# Designing a minibinder for a bacterial response regulatory domain-containing protein

The target was a bacterial response regulatory domain-containing protein.

Target sequence: MMRQVEGGYHILLVEDDLADAGLVRIALRRGRHTVNLHHAKDSTEAFAFLRRIGPNHAQAPRPHLILLDLNLPGRSGHEILQELKGDNTLRGIPVIVLSTSEAERDIVRSYNLGANSFISKPMDADEFAQHIHIMETYWFDIVRLPAA

Starting binder: SKFVTEEEKEETVAQGEKINARAKRILKRPAGDEEARKDPEMRELARKGRETKRKINLLMFLLAEPGLSKEDRKEYVNQLKEAIEVQKKIIAQI

This is the structural model for those sequences.
């Protein structure tokens, strides 16, 4: 009864911390869906993937979701979010912010810039993995997404 | 050697458990620590301490996962050692 997209779902994770990225990968691998997790460590890699710039990205799929960390080297997550939602070809991709911040200003700014949700990274690694599983269930079992 | 032994991993995890237990006590500051709460440098140290505690917990979780590649184990142990040293320095300044 579970809906499946042929070839699985594609998620772009924009995250510079390898431990956080590792946890997201483990959580999604344990989930009910076939998820192809694509990892960019900064804005340069993220937009190279999204815009298919360079030989490594010539066949990059359009992601169904973007998981975006606010705390990145170089350009901040809010700057990336602003560029994503300012681009008519990219603005339709849902963006879920993942951040250790609990500051109200970061939450408000993220939603004002067009984030579809904001998930705080919890202190407990098991809880973090559970949050990723809940996110997966919501976006892939309940929500209707455009075809990639 | 390029690889981390199981003994080295277990020792590093034990150190992470100890330093985070100590950080938990210190970062829970008593009621009489009002001056530290007003000091921007002390508030930033406390914030870094909580972030480092989270990182240590996450790395220990990842190191406990079955099927972890030897390359990932080496990477996570190295990061855990670094985070432990950072946490020691934070605790010493508080």
């Amino acid at each position: 009864m579970m809906r499946q997209v042929e070839g699985g779902y594609h998620i772009l994770l924009v995250e510079d911390d390898l431990a956080d990225a590792g946890l997201v990968r483990i959580a999604l691998r344990r989930g009910r869906h076939t998820v192809n997790l694509h990892h960019a460590k900064d804005s340069t890699e993220a937009f190279a993937f999204l815009r298919r710039i360079g030989p490594n990205h010539a066949q990059a799929p359009r992601p169904h979701l973007i998981l975006l960390d606010l705390n990145l080297p170089g350009r901040s997550g809010h700057e990336i979010l602003q560029e994503l939602k300012g681009d008519n070809t990219l603005r339709g991709i849902p963006v879920i912010v993942l951040s250790t911040s609990e500051a109200e200003r970061d939450i408000v700014r993220s939603y004002n810039l067009g984030a579809n949700s904001f998930i705080s990274k919890p202190m407990d690694a098991d809880e973090f993995a559970q949050h990723i599983h809940i996110m997966e269930t919501y976006w892939f079992d309940i929500v209707r997404l455009p075809a990639a | 050697s390029k690889f981390v032994t199981e003994e080295e991993k277990e020792e590093t995890v034990a150190q992470g458990e100890k330093i985070n237990a100590r950080a938990k006590r210190i970062l829970k500051r008593p009621a009489g620590d009002e001056e530290a709460r007003k000091d921007p440098e002390m508030r930033e140290l406390a914030r870094k301490g909580r972030e480092t505690k989270r990182k240590i917990n996450l790395l220990m979780f990842l190191l406990a996962e079955p099927g972890l590649s030897k390359e990932d184990r080496k990477e996570y142990v190295n990061q855990l050692k670094e985070a432990i040293e950072v946490q020691k320095k934070i605790i010493a300044q508080i």

All structures and binding outcomes described here were computed, and none was measured experimentally.

## Design 1: R54V, N57I, L58A, Q79I

Together, R54V, N57I, L58A and Q79I greatly reduced predicted binding relative to the starting binder, the initial reference. No reliable complex emerged. Arg54, on the binder's third helix, had formed a salt bridge with target Asp20, hydrogen-bonded to the Pro122 backbone and lain against Thr100, Lys121 and Met123. Binder Leu58 had covered target Ala19, Asp20 and Leu23, while Asn57 and Gln79 only grazed the target. Shortening the two well-engaged side chains was the likeliest cause.

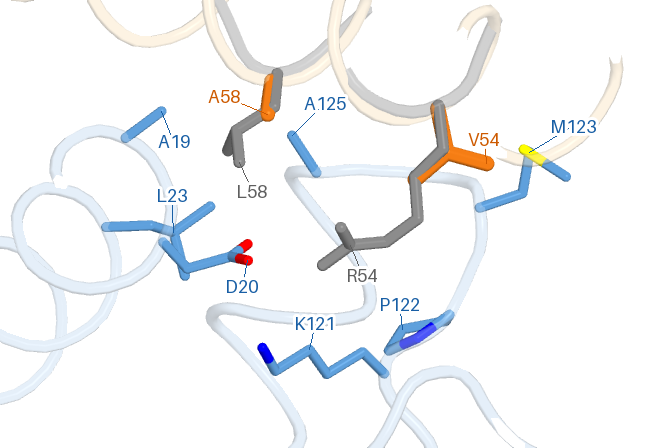
R54V and L58A laid onto the reference pose near target Asp20, Leu23 and Met123, with old side chains gray, new ones orange and target residues blue. Throughout, dashed lines are the polar contacts of just the one model drawn; the text follows the consensus of the predictions, so the two can differ.

## Design 2: L58N

L58N alone was expected to hurt. The new asparagine hydrogen-bonded to target Asp20 and still touched Leu23, but no longer packed against Ala19. Binder Gln79 gained contact with target Leu18, while binder Lys55 lost its salt bridge to target Asp17. Here the hydrogen bond apparently did not repay those losses.

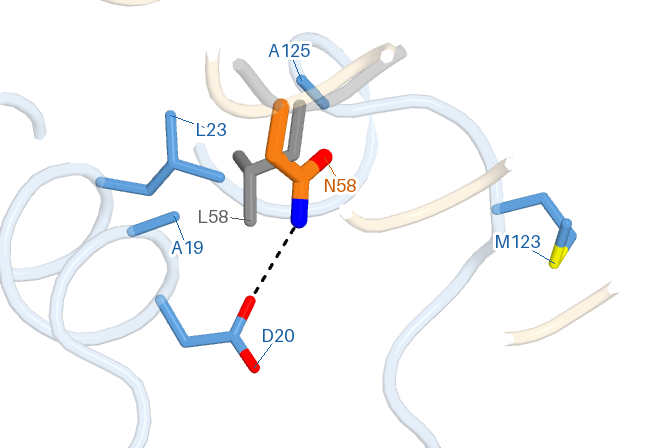
L58N beside target Ala19, Asp20 and Leu23.

## Design 3: F61K

Predicted binding also fell with F61K. The binder's ring had bridged two target helices, touching Leu23 on one and Ala125 and Asp126 on the other. Lysine kept Ala125 and paired with Asp126 but let go of Leu23, suggesting that broad nonpolar coverage was worth more here than a salt bridge.

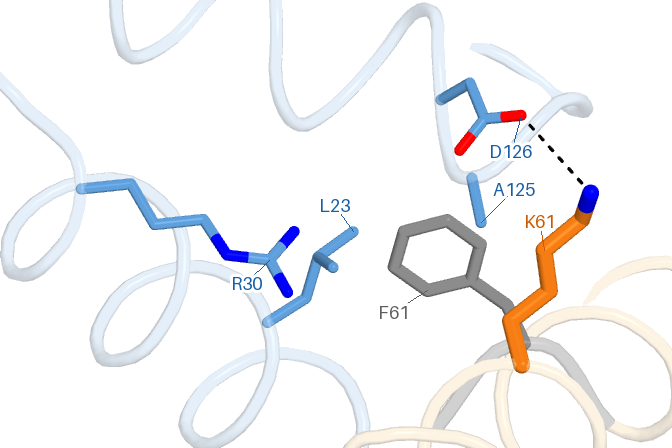
F61K among target Leu23, Ala125 and Asp126.

## Design 4: K53V, K55R, F61N, E65A

The combination of K53V, K55R, F61N and E65A was expected to hurt badly, and its placement on the target was uncertain. Besides the Phe61 ring, it removed Glu65, a binder loop residue that had rested on target Ile26 and paired with Arg30. Those losses seemed more serious than changing the binder's peripheral Lys53 or exchanging one positive residue for another at 55.

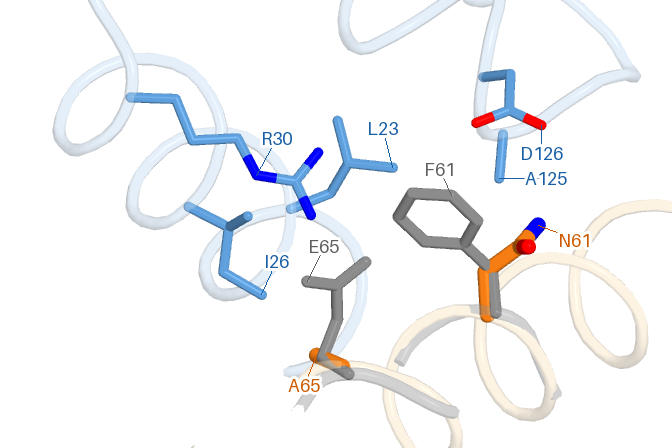
F61N and E65A overlaid on the reference pose near target Leu23, Ile26 and Arg30.

## Design 5: K55I, F61N, Y76D

With K55I, F61N and Y76D, predicted binding dropped sharply, again without a dependable pose. The binder gave up both its ring at 61 and the charge that had paired with target Asp17. It also acquired a carboxylate where Tyr76, on its fourth helix, had brushed the nonpolar target residues Leu18, Ala19 and Gly22. Any of these could have contributed.

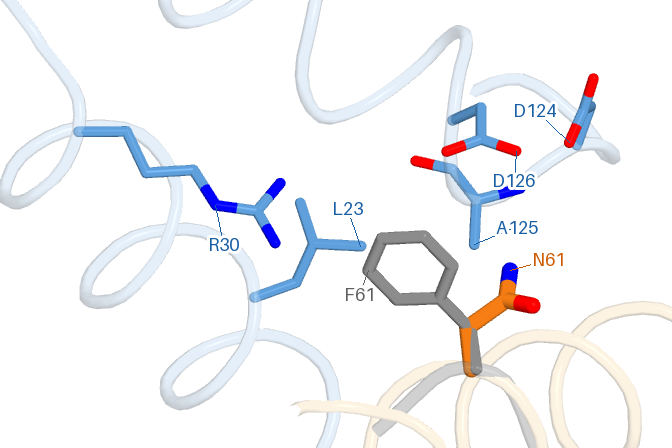
F61N superimposed on the reference pose beside target Leu23, Ala125 and Asp126.

## Design 6: L62I

L62I improved predicted binding and was carried forward as the new reference. Leucine, on the binder's third helix, had touched target Ala19 and Leu23. Isoleucine kept both and added Gly22 and Ile26. Because glycine has no side chain, it leaves a shallow hollow on a helix, and moving the branch closer to the binder's backbone probably fitted that surface better.

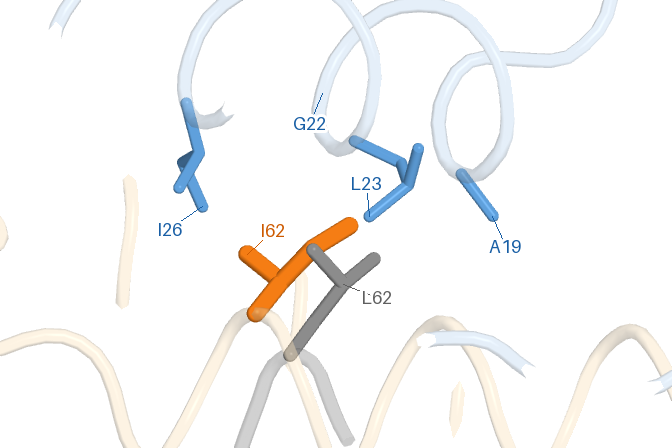
L62I against target Ala19, Gly22, Leu23 and Ile26.

## Design 7: L58N, L59Y, D72E

Adding L58N, L59Y and D72E was expected to help, and all three entered the reference. Binder Tyr59 extended the old leucine's contact with target Ala19 to Leu18 and hydrogen-bonded to the Ala19 backbone. On the fourth helix, Glu72 reached target Arg29, where the shorter aspartate had made no lasting contact.

Binder Asn58 again bonded to target Asp20, this time retaining both Ala19 and Leu23, though it gave up Ala125 and Phe128. Since L58N had been unfavorable alone, either its companions outweighed it or the altered surroundings suited it better.

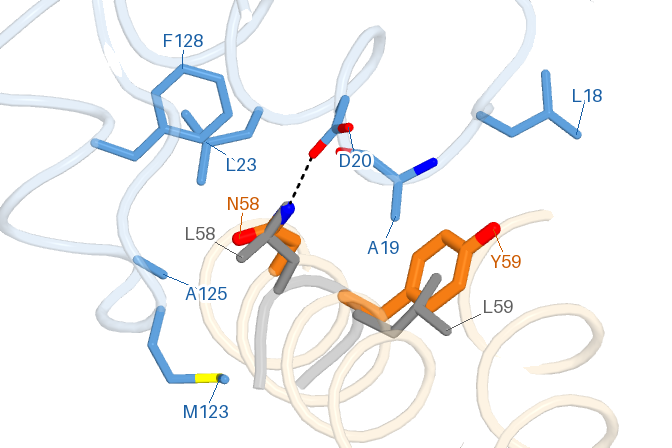
L58N and L59Y near target Leu18, Ala19, Asp20 and Leu23.

## Design 8: K53Y, Y59L, E65Q, L68M

A large reduction in predicted binding followed K53Y, Y59L, E65Q and L68M. Binder Leu59 lacked the tyrosine's contacts with target Leu18 and the Ala19 backbone, and Gln65 offered target Arg30 a hydrogen bond in place of a salt bridge. In the binder's loop, Met68 made no persistent contact, while Tyr53 touched target Met123 as lysine had. Several modest losses may have added up.

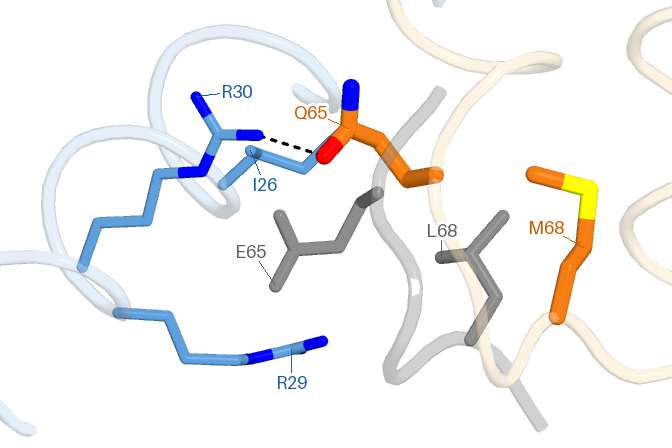
E65Q and L68M near target Ile26, Arg29 and Arg30.

## Design 9: R54L, N57Y, E65D, Y76E

R54L, N57Y, E65D and Y76E left predicted binding much weaker, with no convincing docked arrangement. Leucine could not reproduce the binder's salt bridge from Arg54 to target Asp20. The design also replaced Asn57, which by now bonded to the target's Met123 backbone, shortened the acid facing target Arg30 and put a charge where Tyr76 had covered target Gly22.

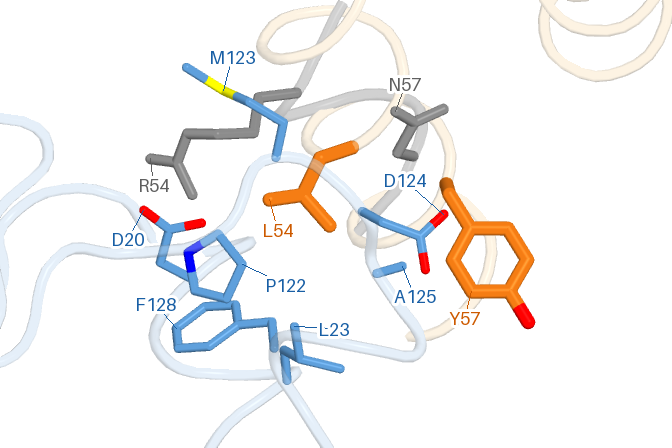
R54L and N57Y with target Asp20, Pro122 and Met123.

## Design 10: N57M, E72D, Y76K

The replacements N57M, E72D and Y76K were expected to hurt severely, and the complex could not be modelled with confidence. Each disturbed a binder contact: Asn57 with the target's Met123 backbone, Glu72 with target Arg29, and Tyr76 with target Gly22. Keeping the central residues was apparently not enough when these flanking positions changed together.

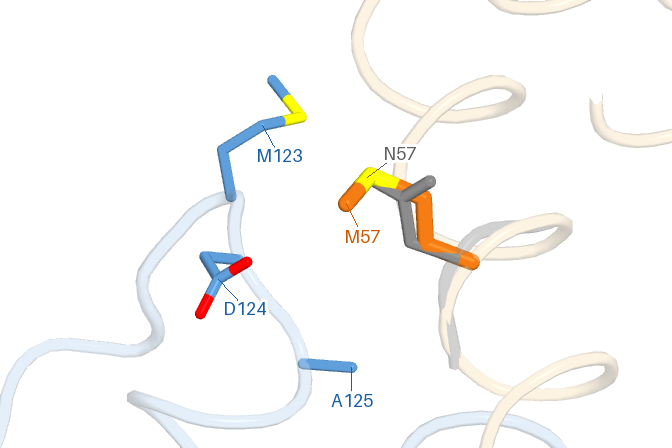
N57M laid onto the reference pose beside target Met123, Asp124 and Ala125.

## Design 11: K53Y, K55R, M60R, E75L

Predicted binding improved with K53Y, K55R, M60R and E75L, and this design became the reference. Binder Tyr53 still touched target Met123, and Arg55 preserved lysine's packing on target Asp17 and Ala19 along with the Asp17 salt bridge. Positions 60 and 75 had no stable target contact before or after. Elsewhere, binder Arg54 traded packing on target Pro122 for a hydrogen bond to its backbone, and Gln79 met target Leu18. These small shifts did not clearly explain the gain.

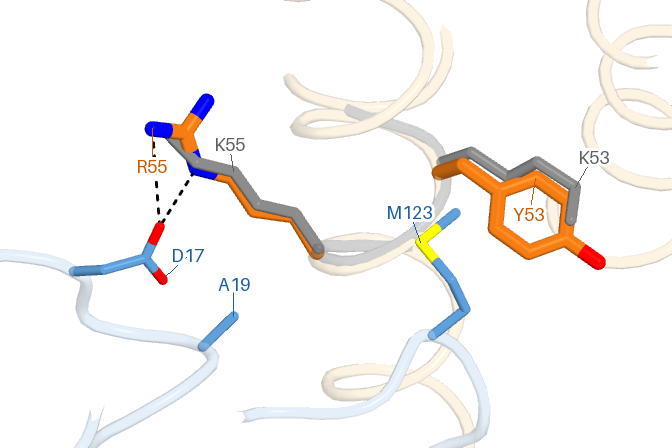
K55R and K53Y with target Asp17, Ala19 and Met123.

## Design 12: R54N, R55I, N58F

R54N, R55I and N58F cut predicted binding steeply and yielded no trustworthy pose. The binder lost both arginines that had paired with target Asp17 and Asp20, as well as the asparagine that had bonded to Asp20. This probably left the acidic patch without suitable partners.

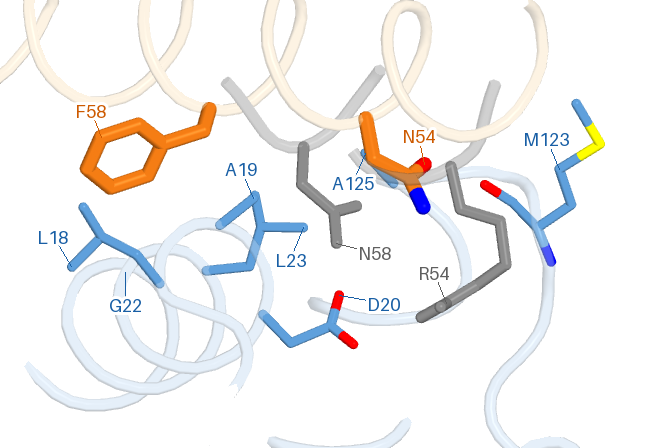
R54N and N58F near target Ala19, Asp20, Leu23 and Met123.

## Design 13: R50Y, R54Q, F61E

Combining R50Y, R54Q and F61E was expected to hurt greatly. Binder Tyr50 maintained contact with target Met123, but Met123 was also all that Gln54 retained of arginine's network. Phe61 had by now spanned target Leu23, Ile26, Arg30, Ala125, Asp126 and Ala129. Glutamate kept Leu23 and Ala125 and paired with Arg30, but sat near the like-charged Asp126. With opposite charges bordering it, this site seemed better suited to a neutral ring.

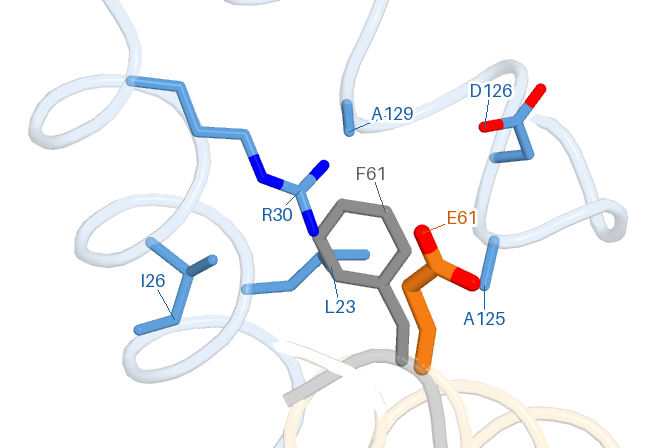
F61E among target Leu23, Arg30, Ala125 and Asp126.

## Design 14: K18A, N57H, N58L, E65S

After K18A, N57H, N58L and E65S, predicted binding was essentially unchanged, so the reference stood. Binder His57 found a different backbone partner in target Ala125, and Leu58 exchanged the bond to target Asp20 for packing that extended to Ala125 and Phe128. Ser65 kept target Ile26 but lost Arg30, and binder Arg54 lost its packing on target Thr100 and Lys121. Binder position 18 remained outside the interface. Gains and losses plausibly cancelled.

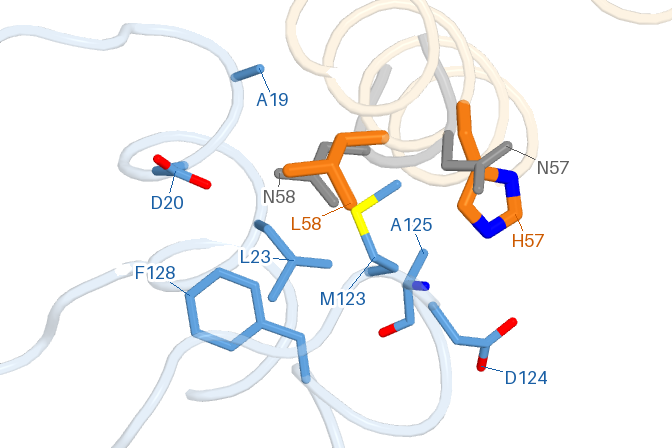
N58L and N57H near target Asp20, Ala125 and Phe128.

## Design 15: R55M, F61L, E72V

Predicted binding was far lower with R55M, F61L and E72V. Binder Met55 and Val72 could not form the salt bridges to target Asp17 and Arg29, and Leu61 no longer reached target Ile26, Arg30 or Ala129. Binder Tyr59 and Tyr76 also lost contacts. Nonpolar character alone seemed a poor substitute for matched charges and the breadth of the ring.

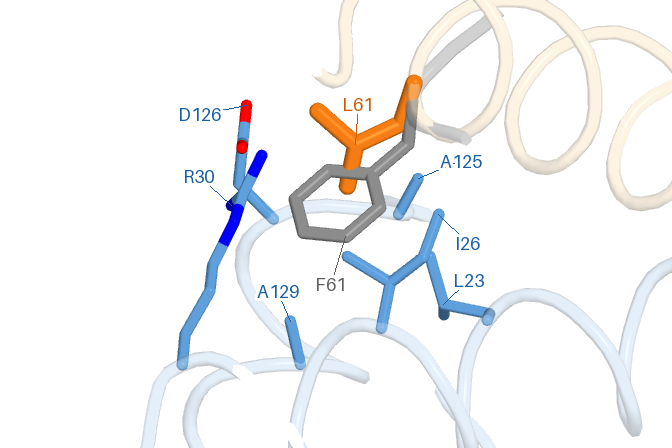
F61L with target Leu23, Ile26, Arg30 and Ala129.

## Design 16: R50M, Y53R, R54Y, N57D

The set R50M, Y53R, R54Y and N57D strongly reduced predicted binding. Binder positions 50, 53 and 57 all disengaged from target Met123; unlike asparagine, aspartate has no side-chain hydrogen to donate to a backbone carbonyl. Tyr54 touched target Met123 and bonded to Asp20, but supplied neither the salt bridge nor the bond to Pro122. The binder's hold on this target loop had apparently loosened.

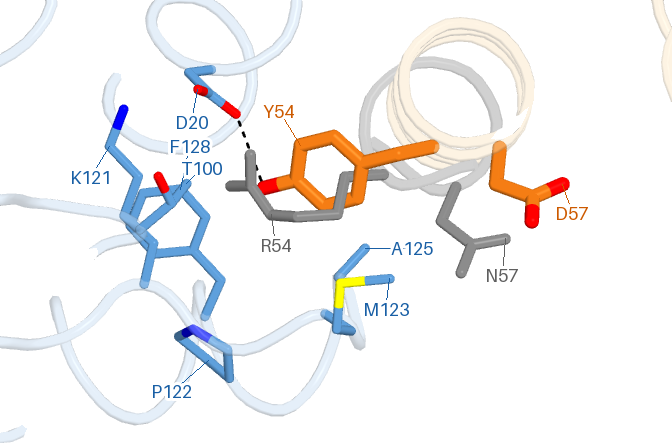
R54Y and N57D near target Asp20, Pro122 and Met123.

## Design 17: E65D, E72D, Y76F

E65D, E72D and Y76F made little difference to predicted binding and were not kept. Binder Asp72 fell short of target Arg29, but Asp65 paired with both Arg29 and Arg30, possibly compensating. Phe76 shifted from target Gly22 to Leu18, while binder Tyr59 lost Leu18 and its backbone bond. The shorter acids were tolerable here, so neither was necessarily responsible for the outcome of design 9 or 10.

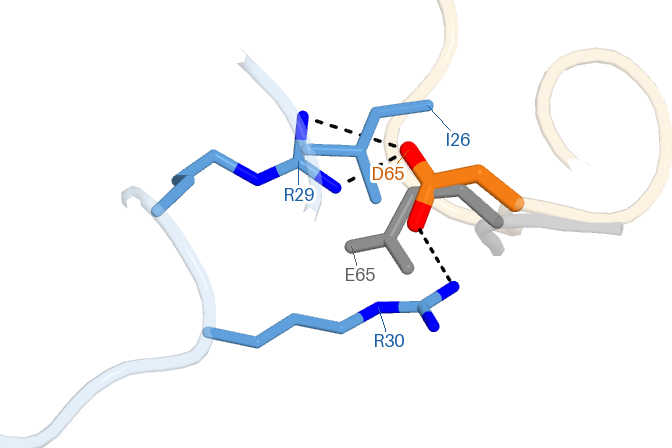
E65D beside target Ile26, Arg29 and Arg30.

## Design 18: R54E, F61V, Y76F

R54E, F61V and Y76F were expected to hurt heavily, and no credible complex was obtained. Binder Glu54 would bring a negative charge toward target Asp20, and valine would be too small to span the two target helices at 61. Y76F had just been tolerated in other company, making these two the likelier causes.

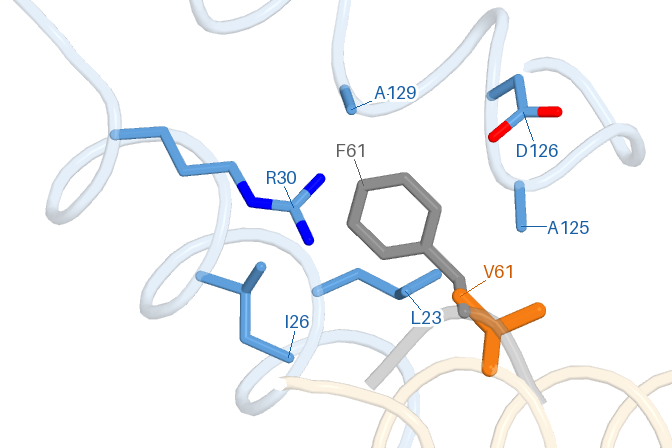
F61V near target Leu23, Ile26, Ala125 and Ala129.

## The final design

Design 11 was the best overall, with a confidently modelled interface and much better predicted binding than the start. It carried K53Y, K55R, L58N, L59Y, M60R, L62I, D72E and E75L.

Final sequence: SKFVTEEEKEETVAQGEKINARAKRILKRPAGDEEARKDPEMRELARKGRETYRRINNYRFILAEPGLSKEERKLYVNQLKEAIEVQKKIIAQI

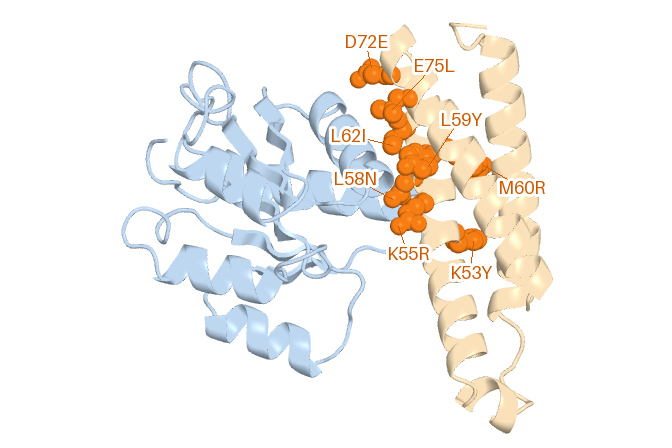
The final complex, with the target pale blue, the binder pale orange and side chains that differ from the start as orange spheres.

## What the predictions favored

The predictions favored a nonpolar center on the binder's third helix: Phe61 spanning target Leu23 and Ala125, and Ile62 fitting over Ala19, Gly22, Leu23 and Ile26. These preferences were each supported by a single replacement. Binder Tyr59, beside target Leu18 and Ala19, looked useful but was never tested alone.

Around that center, they favored complementary charges: binder Arg54 for target Asp20, arginine or lysine at 55 for Asp17, and an acid at 65 or 72 for Arg29 and Arg30, although the acids' exact arrangement was flexible. Binder position 57 suited asparagine or histidine bonding to the target backbone, 58 accepted asparagine or leucine depending on its neighbors, and 76 suited an aromatic ring.

The changes to avoid were replacing Arg54 or Phe61, removing the positive charge at 55 and placing a charge at 76. Every design that did so had reduced predicted binding, though most carried several replacements at once.